Tuning an antibody against a DUF551 protein

The target is a DUF551 domain-containing protein from Morganella morganii: MNTNMVRLRKDTAPGRPEFAADCRTRHRQKEMKMEWIKCSEKMPEDRSGVLLWDADIEEVISGHYSHKTQLFYHHGHLIENEITHWCMPPQPPDGG

The starting antibody Fv, with each chain numbered sequentially (H: marks heavy-chain residues, L: light-chain residues, and target residues have no prefix): VH: QVQLQQPGTELVKPGASVKLSCKASGYTSKKSNMHWVKQRPGQGLEWIGHIHPKTGRTNYNEKFKRMATLTVDKSSSTAYMQLSSLTSEDSAVYYCARHTVHGNTITSYWGQGTSVTVSS VL: EIQMTQTTSSLSASLGDRVTISCRASQDIENLVNWYQQKPDGTVKLLIYYSSKLASGVPSRFSGSGSGTDYSLTISNLEQEDIATYFCQQDVNYQRTFGGGTKLEIK

The two are predicted to dock like this:
């Protein structure tokens, strides 16, 4: 499995270096597509660490979903905002 | 430093409405919800609801849904809670509160509370 | 729904003591519990979240523990400024139920 596909590289637009840690992949995303999954279609695995689209503030945040409560949490805190999409985070940088 | 400013007291007649204010001052994250909490002596604390300062999106405790209305004025950084059809059971201190996330830690800011007295 | 019970309504202790305040949930809340301090003047602040995580700016003499339905707040080396009422609160869902509070006084 090629973990290099999740490395962060900024080449989609000038002036956007600070948002590199989100679900967006490197410029090679023309060949590969980061998949945002709608919460209306499928929820994350129980307590799996994922990236979340917070529709109220229009930002990506980290967190997890509880199948028991059917709610999202960030660092042990209940997320009060509307979460509409999620995706698996990129794998750690390849440096071994 | 972040502060939430609330008026100290409100005197209201039964059956009337009151609009409570909560003004945020100082540097604050405008990304966190403003929460409202009721405290009657001997009854503990009850969460009423919250409102997002940017979108105006609200969630309410079902117990309060028919009598409380949350709004925000973005230009003045002020959140409001209107309580309608008040009875003596609504006499309480009402707090506004906001949680702020910094990295991997959380803190909270609470107003000093507004004491609402419903009396004839 | 989820009830939070603090059976001790008031507690007296001496300066320098270690004090433990208990809170029981009506169901397993998986460490999703906050602890708040309310000073006599009404000032409220968050002390602990997620059962044991210290909120920003809170002295390390405060700690939290527990699991399942049973949780506690511990104050070590009690100081005069710790005179307050302490509330637990479930952070599992939007009802966000509070315990009844435990008032701490210094002898």

Every structure and outcome here is a computed prediction, and no binding was measured.

What happens when H:G103S, L:E30R and L:L32V are made together? H:G103 grazes H75, L:E30 forms salt bridges with R47 and K68, and L:L32 rests against Y73 and G76. The mutant is predicted to bind worse, and the start remains the working design. No reliable pose emerges. An arginine facing two positive residues is a plausible culprit, though the swaps are not separated.

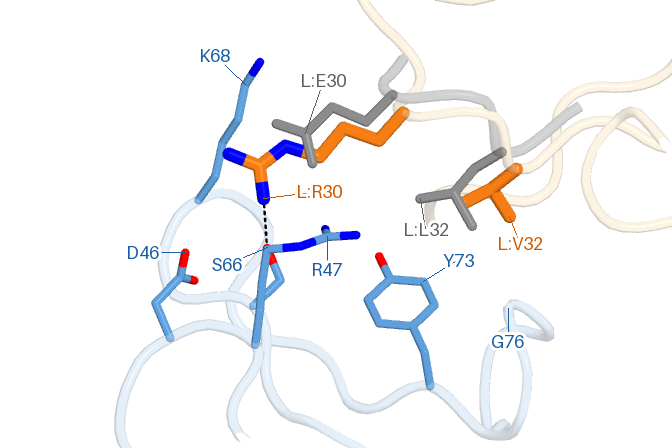
L:E30R and L:L32V near R47, K68, Y73 and G76, with old side chains gray, new ones orange and target residues blue. Throughout, dashed lines are the polar contacts of just the one model drawn; a bond that most other predictions lack is treated as absent in the text.

How does L:D91L fare? This CDR-L3 aspartate hydrogen-bonds to H77 and the backbone of L78. The swap is predicted to be harmful and is dropped. The model cannot place the mutant with confidence, perhaps because leucine's side chain can make neither bond.

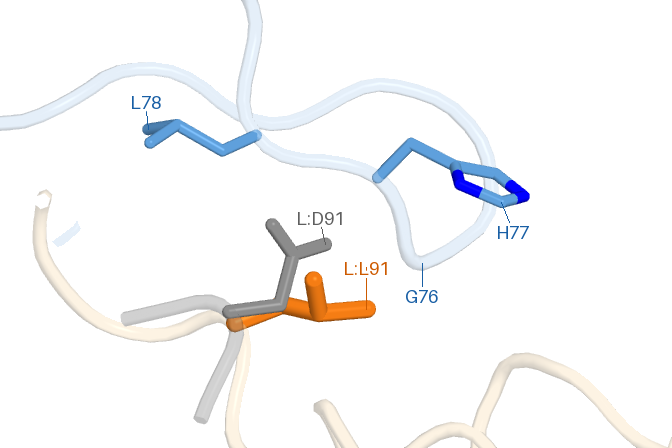
L:D91L beside G76, H77 and L78.

What does H:R57Y do? In CDR-H2, the arginine pairs with D56, hydrogen-bonds to the E80 backbone and lies against E82. Predicted binding is far worse, so arginine stays. The pose becomes uncertain, and this acidic patch probably needs the positive charge that tyrosine lacks.

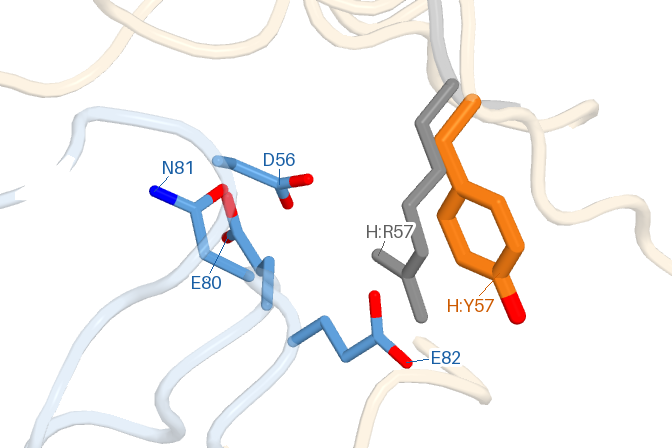
H:R57Y with D56, E80, N81 and E82.

What follows from combining H:G103F and L:R96K? The CDR-H3 glycine only brushes H75, while L:R96 packs against E80 and forms a salt bridge with it. This pair is predicted to be helpful and enters the working design. Lysine keeps the salt bridge, phenylalanine finds no consistent contact, and L:D91 now sits near the like-charged E80. These contacts do not explain the gain.

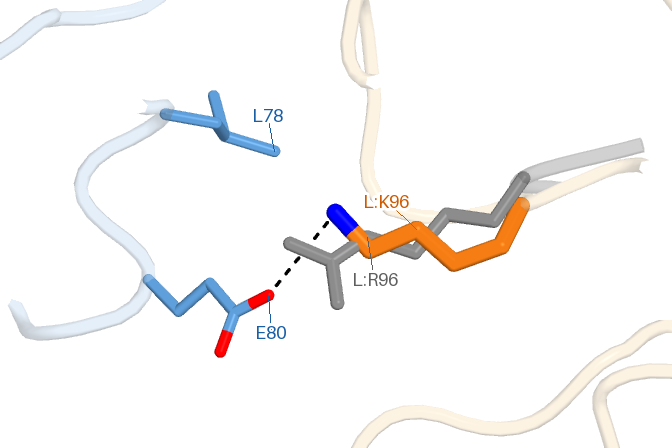
L:R96K near L78 and E80.

What about H:H102S, L:L32A and L:N93P? H:H102 has no lasting target contact, L:L32 lies on Y73 and G76, and L:N93 skims L71 and L78. The mutant is predicted to bind far worse and is discarded. Its placement is unreliable. Alanine may leave a gap, or proline may distort CDR-L3, but neither is tested alone.

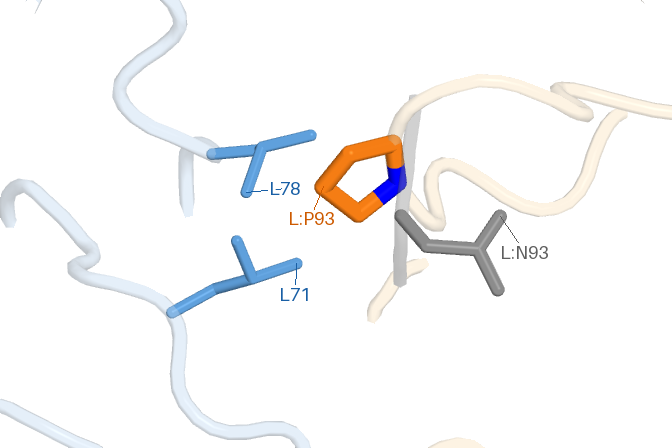
L:N93P near L71 and L78.

How does H:I106S compare? The isoleucine, in CDR-H3, packs against H77. Serine is predicted to bind better and joins the working design. It still touches H77 and adds a hydrogen bond, while the framework residue L:Y49 also comes to rest on that ring. A small hydroxyl seems to suit the polar histidine and may leave room for the tyrosine.

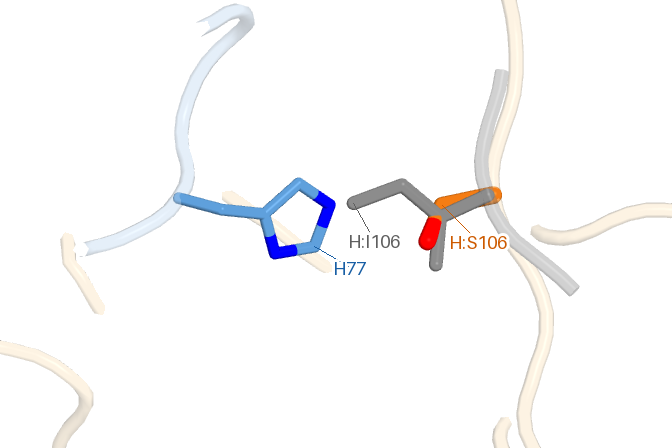
H:I106S beside H77.

Does the same hold next door, for H:T105S? This threonine makes no persistent contact with the target. The swap is predicted to be harmless, with no gain, and is not kept. Serine makes no steady contact either, which likely explains the indifference, although H:R57 picks up packing against D56.

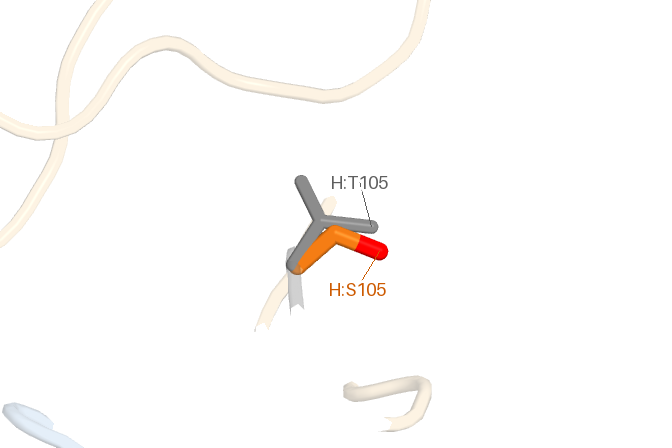
H:T105S, with no target residue close enough to draw.

What if H:R57Y is made with L:D28W and L:Y49A? H:R57 engages D56, the E80 backbone, N81 and E82, while L:D28 forms a salt bridge with K68 and L:Y49 touches H77. The combination is predicted to be very harmful and is set aside. No dependable pose is found. H:R57Y alone produced a large loss earlier, so this says little about the other swaps.

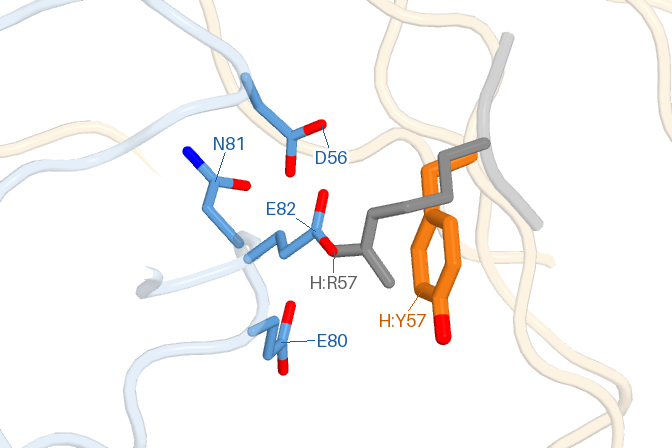
H:R57Y amid D56, E80, N81 and E82.

How do H:K30Y, H:N33Y and L:L32F fare together? In CDR-H1, H:K30 grazes I57 and H:N33 hydrogen-bonds to N81; in CDR-L1, L:L32 contacts Y73. The prediction is for far worse binding, leaving the working design unchanged. H:Y30 only brushes I57 and E59, while L:F32 spreads across Y73, G76 and H77, and L:V92 gains packing on Y73. H:Y33 touches N81 without the hydrogen bond, and the bonds from H:T55 to D56 and L:D91 to the L78 backbone disappear. The polar losses may outweigh the added packing.

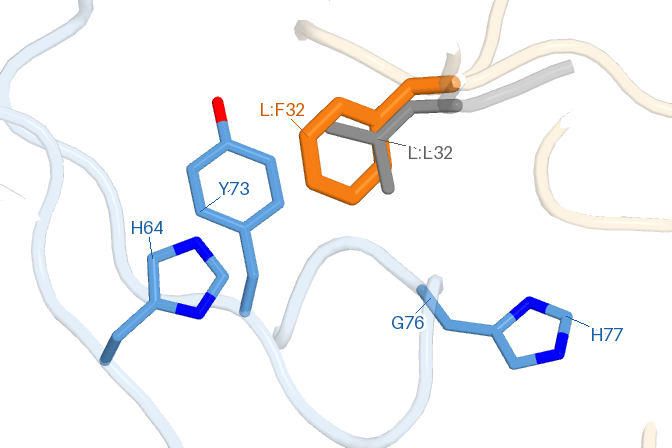
L:L32F near H64, Y73, G76 and H77.

What comes of H:K54R, H:V101I and L:L32Y? H:K54 hydrogen-bonds to the I57 backbone, H:V101 touches H75 and H77, and L:L32 sits against Y73. Predicted to bind better, this mutant becomes the working design. H:R54 bonds to the backbones of A55 and D56 and forms a salt bridge with E58. H:I101 rests on H77, and L:Y32 covers Y73, G76 and H77. Elsewhere, L:K96 gains packing on E80 and L:D91 loses its L78 bond. The new salt bridge is an appealing explanation, but the credit cannot be divided.

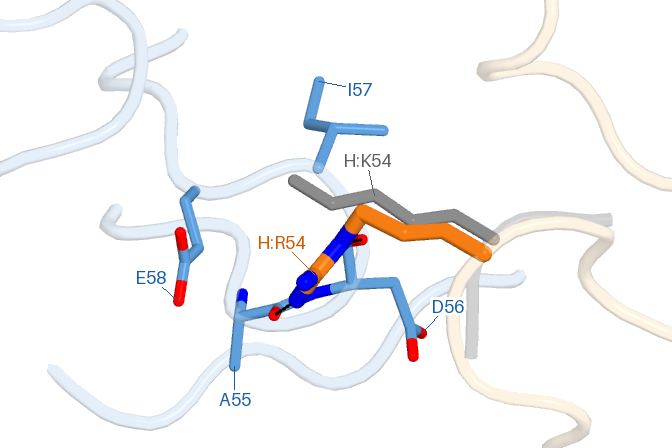
H:K54R alongside A55, D56, I57 and E58.

What is the effect of L:D28Y with L:Y50Q? The aspartate pairs with K68, and the CDR-L2 tyrosine lies over G76. The pair is predicted to be strongly harmful and is rejected. Glutamine still reaches G76, but L:Y28 scarcely meets K68. Losing the salt bridge may be costly, as may losing a flat ring against the glycine.

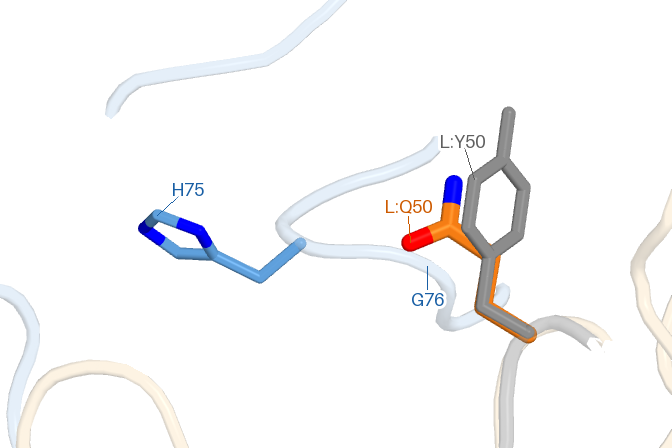
L:Y50Q near H75 and G76.

What does H:N33I do on its own? The asparagine hydrogen-bonds to N81. This mutant is predicted to bind worse, so asparagine remains. Isoleucine packs against E80 instead, and L:K96 loses its packing there. Both isoleucine and the earlier tyrosine forfeit the N81 bond, suggesting that a compact polar side chain fits best.

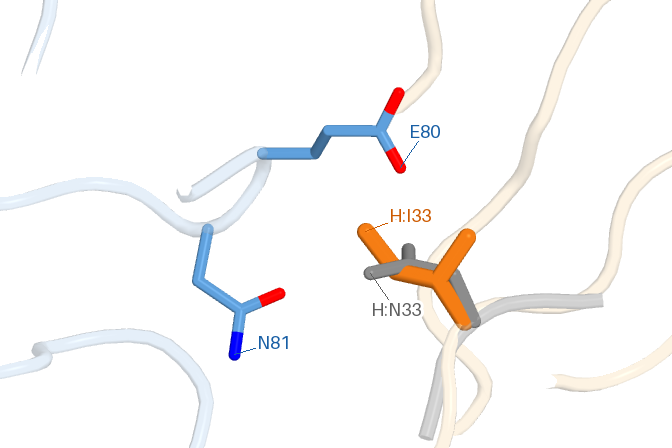
H:N33I beside E80 and N81.

How does L:D91E turn out? By now, the aspartate's only notable interaction is its closeness to the like-charged E80. Predicted binding is about the same, and the swap is not adopted. Glutamate packs against H77 and L78 and restores the hydrogen bonds to both, while H:N33 gains one to E80. However, the charge repulsion persists and H:R54 loses its A55 bond, so the effects may cancel.

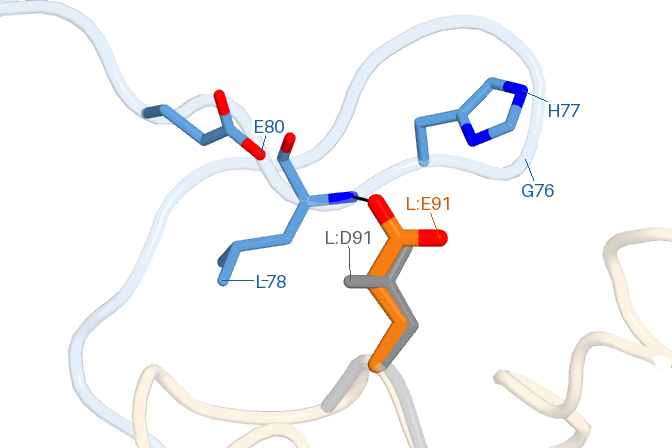
L:D91E among G76, H77, L78 and E80.

What about L:N93S with L:Y94R, both in CDR-L3? The asparagine lightly touches L71 and L78. The tyrosine packs against L78 and E80 and hydrogen-bonds to the backbones of I79 and E80. Together the swaps are predicted to be helpful, and the working design takes both. Serine's contacts stay faint, while arginine leans on L71, keeps the E80 backbone bond and adds a salt bridge to E80. That glutamate loses its bond to H:H35 and its packing with H:H50 and L:K96. The added charge pair probably compensates, though it is not tested separately.

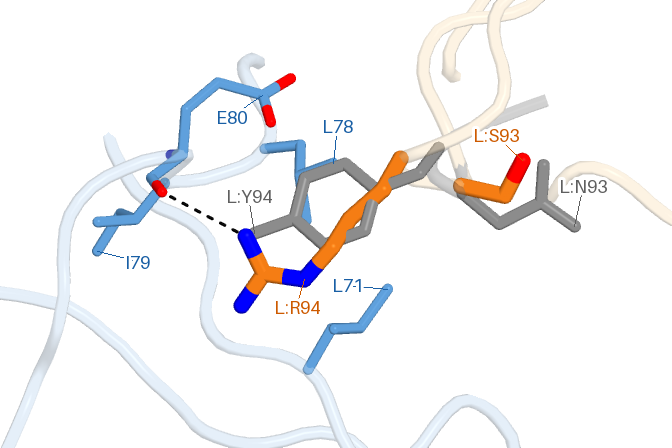
L:Y94R and L:N93S near L71, L78, I79 and E80.

What happens with H:S32L and H:T55V? The serine has no stable target contact, while the threonine packs against D56 and hydrogen-bonds to it. The mutant is predicted to bind about equally well and is not carried forward. Leucine finds no steady partner, and valine keeps only the packing. H:R57 trades its E80 backbone bond and N81 contact for an E82 salt bridge and packing on D56, and H:H50 touches E80 again. These shifts may offset the lost threonine bond.

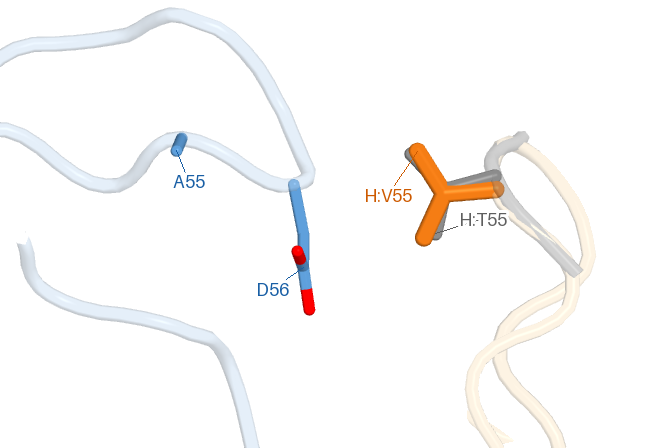
H:T55V beside A55 and D56.

The best design carries H:K54R, H:V101I, H:G103F, H:I106S, L:L32Y, L:N93S, L:Y94R and L:R96K. It has a confidently modelled interface and is predicted to bind far better than the start.

Its sequence is: VH: QVQLQQPGTELVKPGASVKLSCKASGYTSKKSNMHWVKQRPGQGLEWIGHIHPRTGRTNYNEKFKRMATLTVDKSSSTAYMQLSSLTSEDSAVYYCARHTIHFNTSTSYWGQGTSVTVSS VL: EIQMTQTTSSLSASLGDRVTISCRASQDIENYVNWYQQKPDGTVKLLIYYSSKLASGVPSRFSGSGSGTDYSLTISNLEQEDIATYFCQQDVSRQKTFGGGTKLEIK

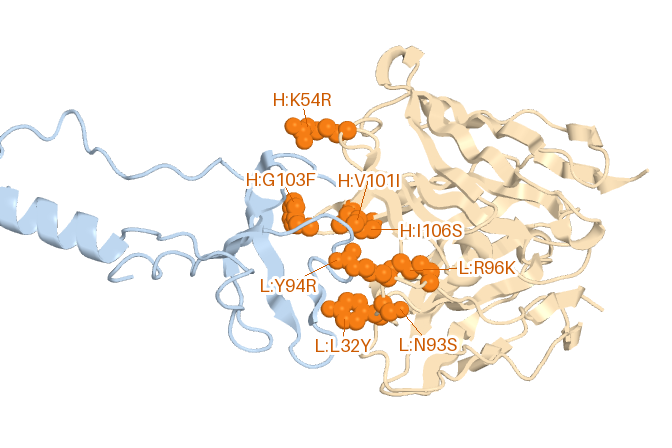
The whole final complex, with the target pale blue, the binder pale orange and side chains that differ from the start as orange spheres.

For this target, the predictions favor matching charges across the interface. Positive side chains meet the acidic residues: H:R57 at D56, H:R54 at E58, H:K31 at E59, and L:R94 and L:K96 at E80. Acidic L:D28 faces K68, and L:E30 faces both K68 and R47. The stretch from Y73 to H77 takes tyrosines at L:32, L:49 and L:50, with nonpolar packing from H:I101 and L:V92.

Single swaps give the clearest guidance, favoring arginine at H:57, a small hydrogen-bonding serine at H:106 and asparagine at H:33. Aspartate or glutamate serves at L:91, despite nearby E80. The predictions argue against tyrosine at H:57, isoleucine at H:33 and leucine at L:91. On weaker evidence from combined swaps, they also discourage removing the CDR-L1 acids or shrinking L:32.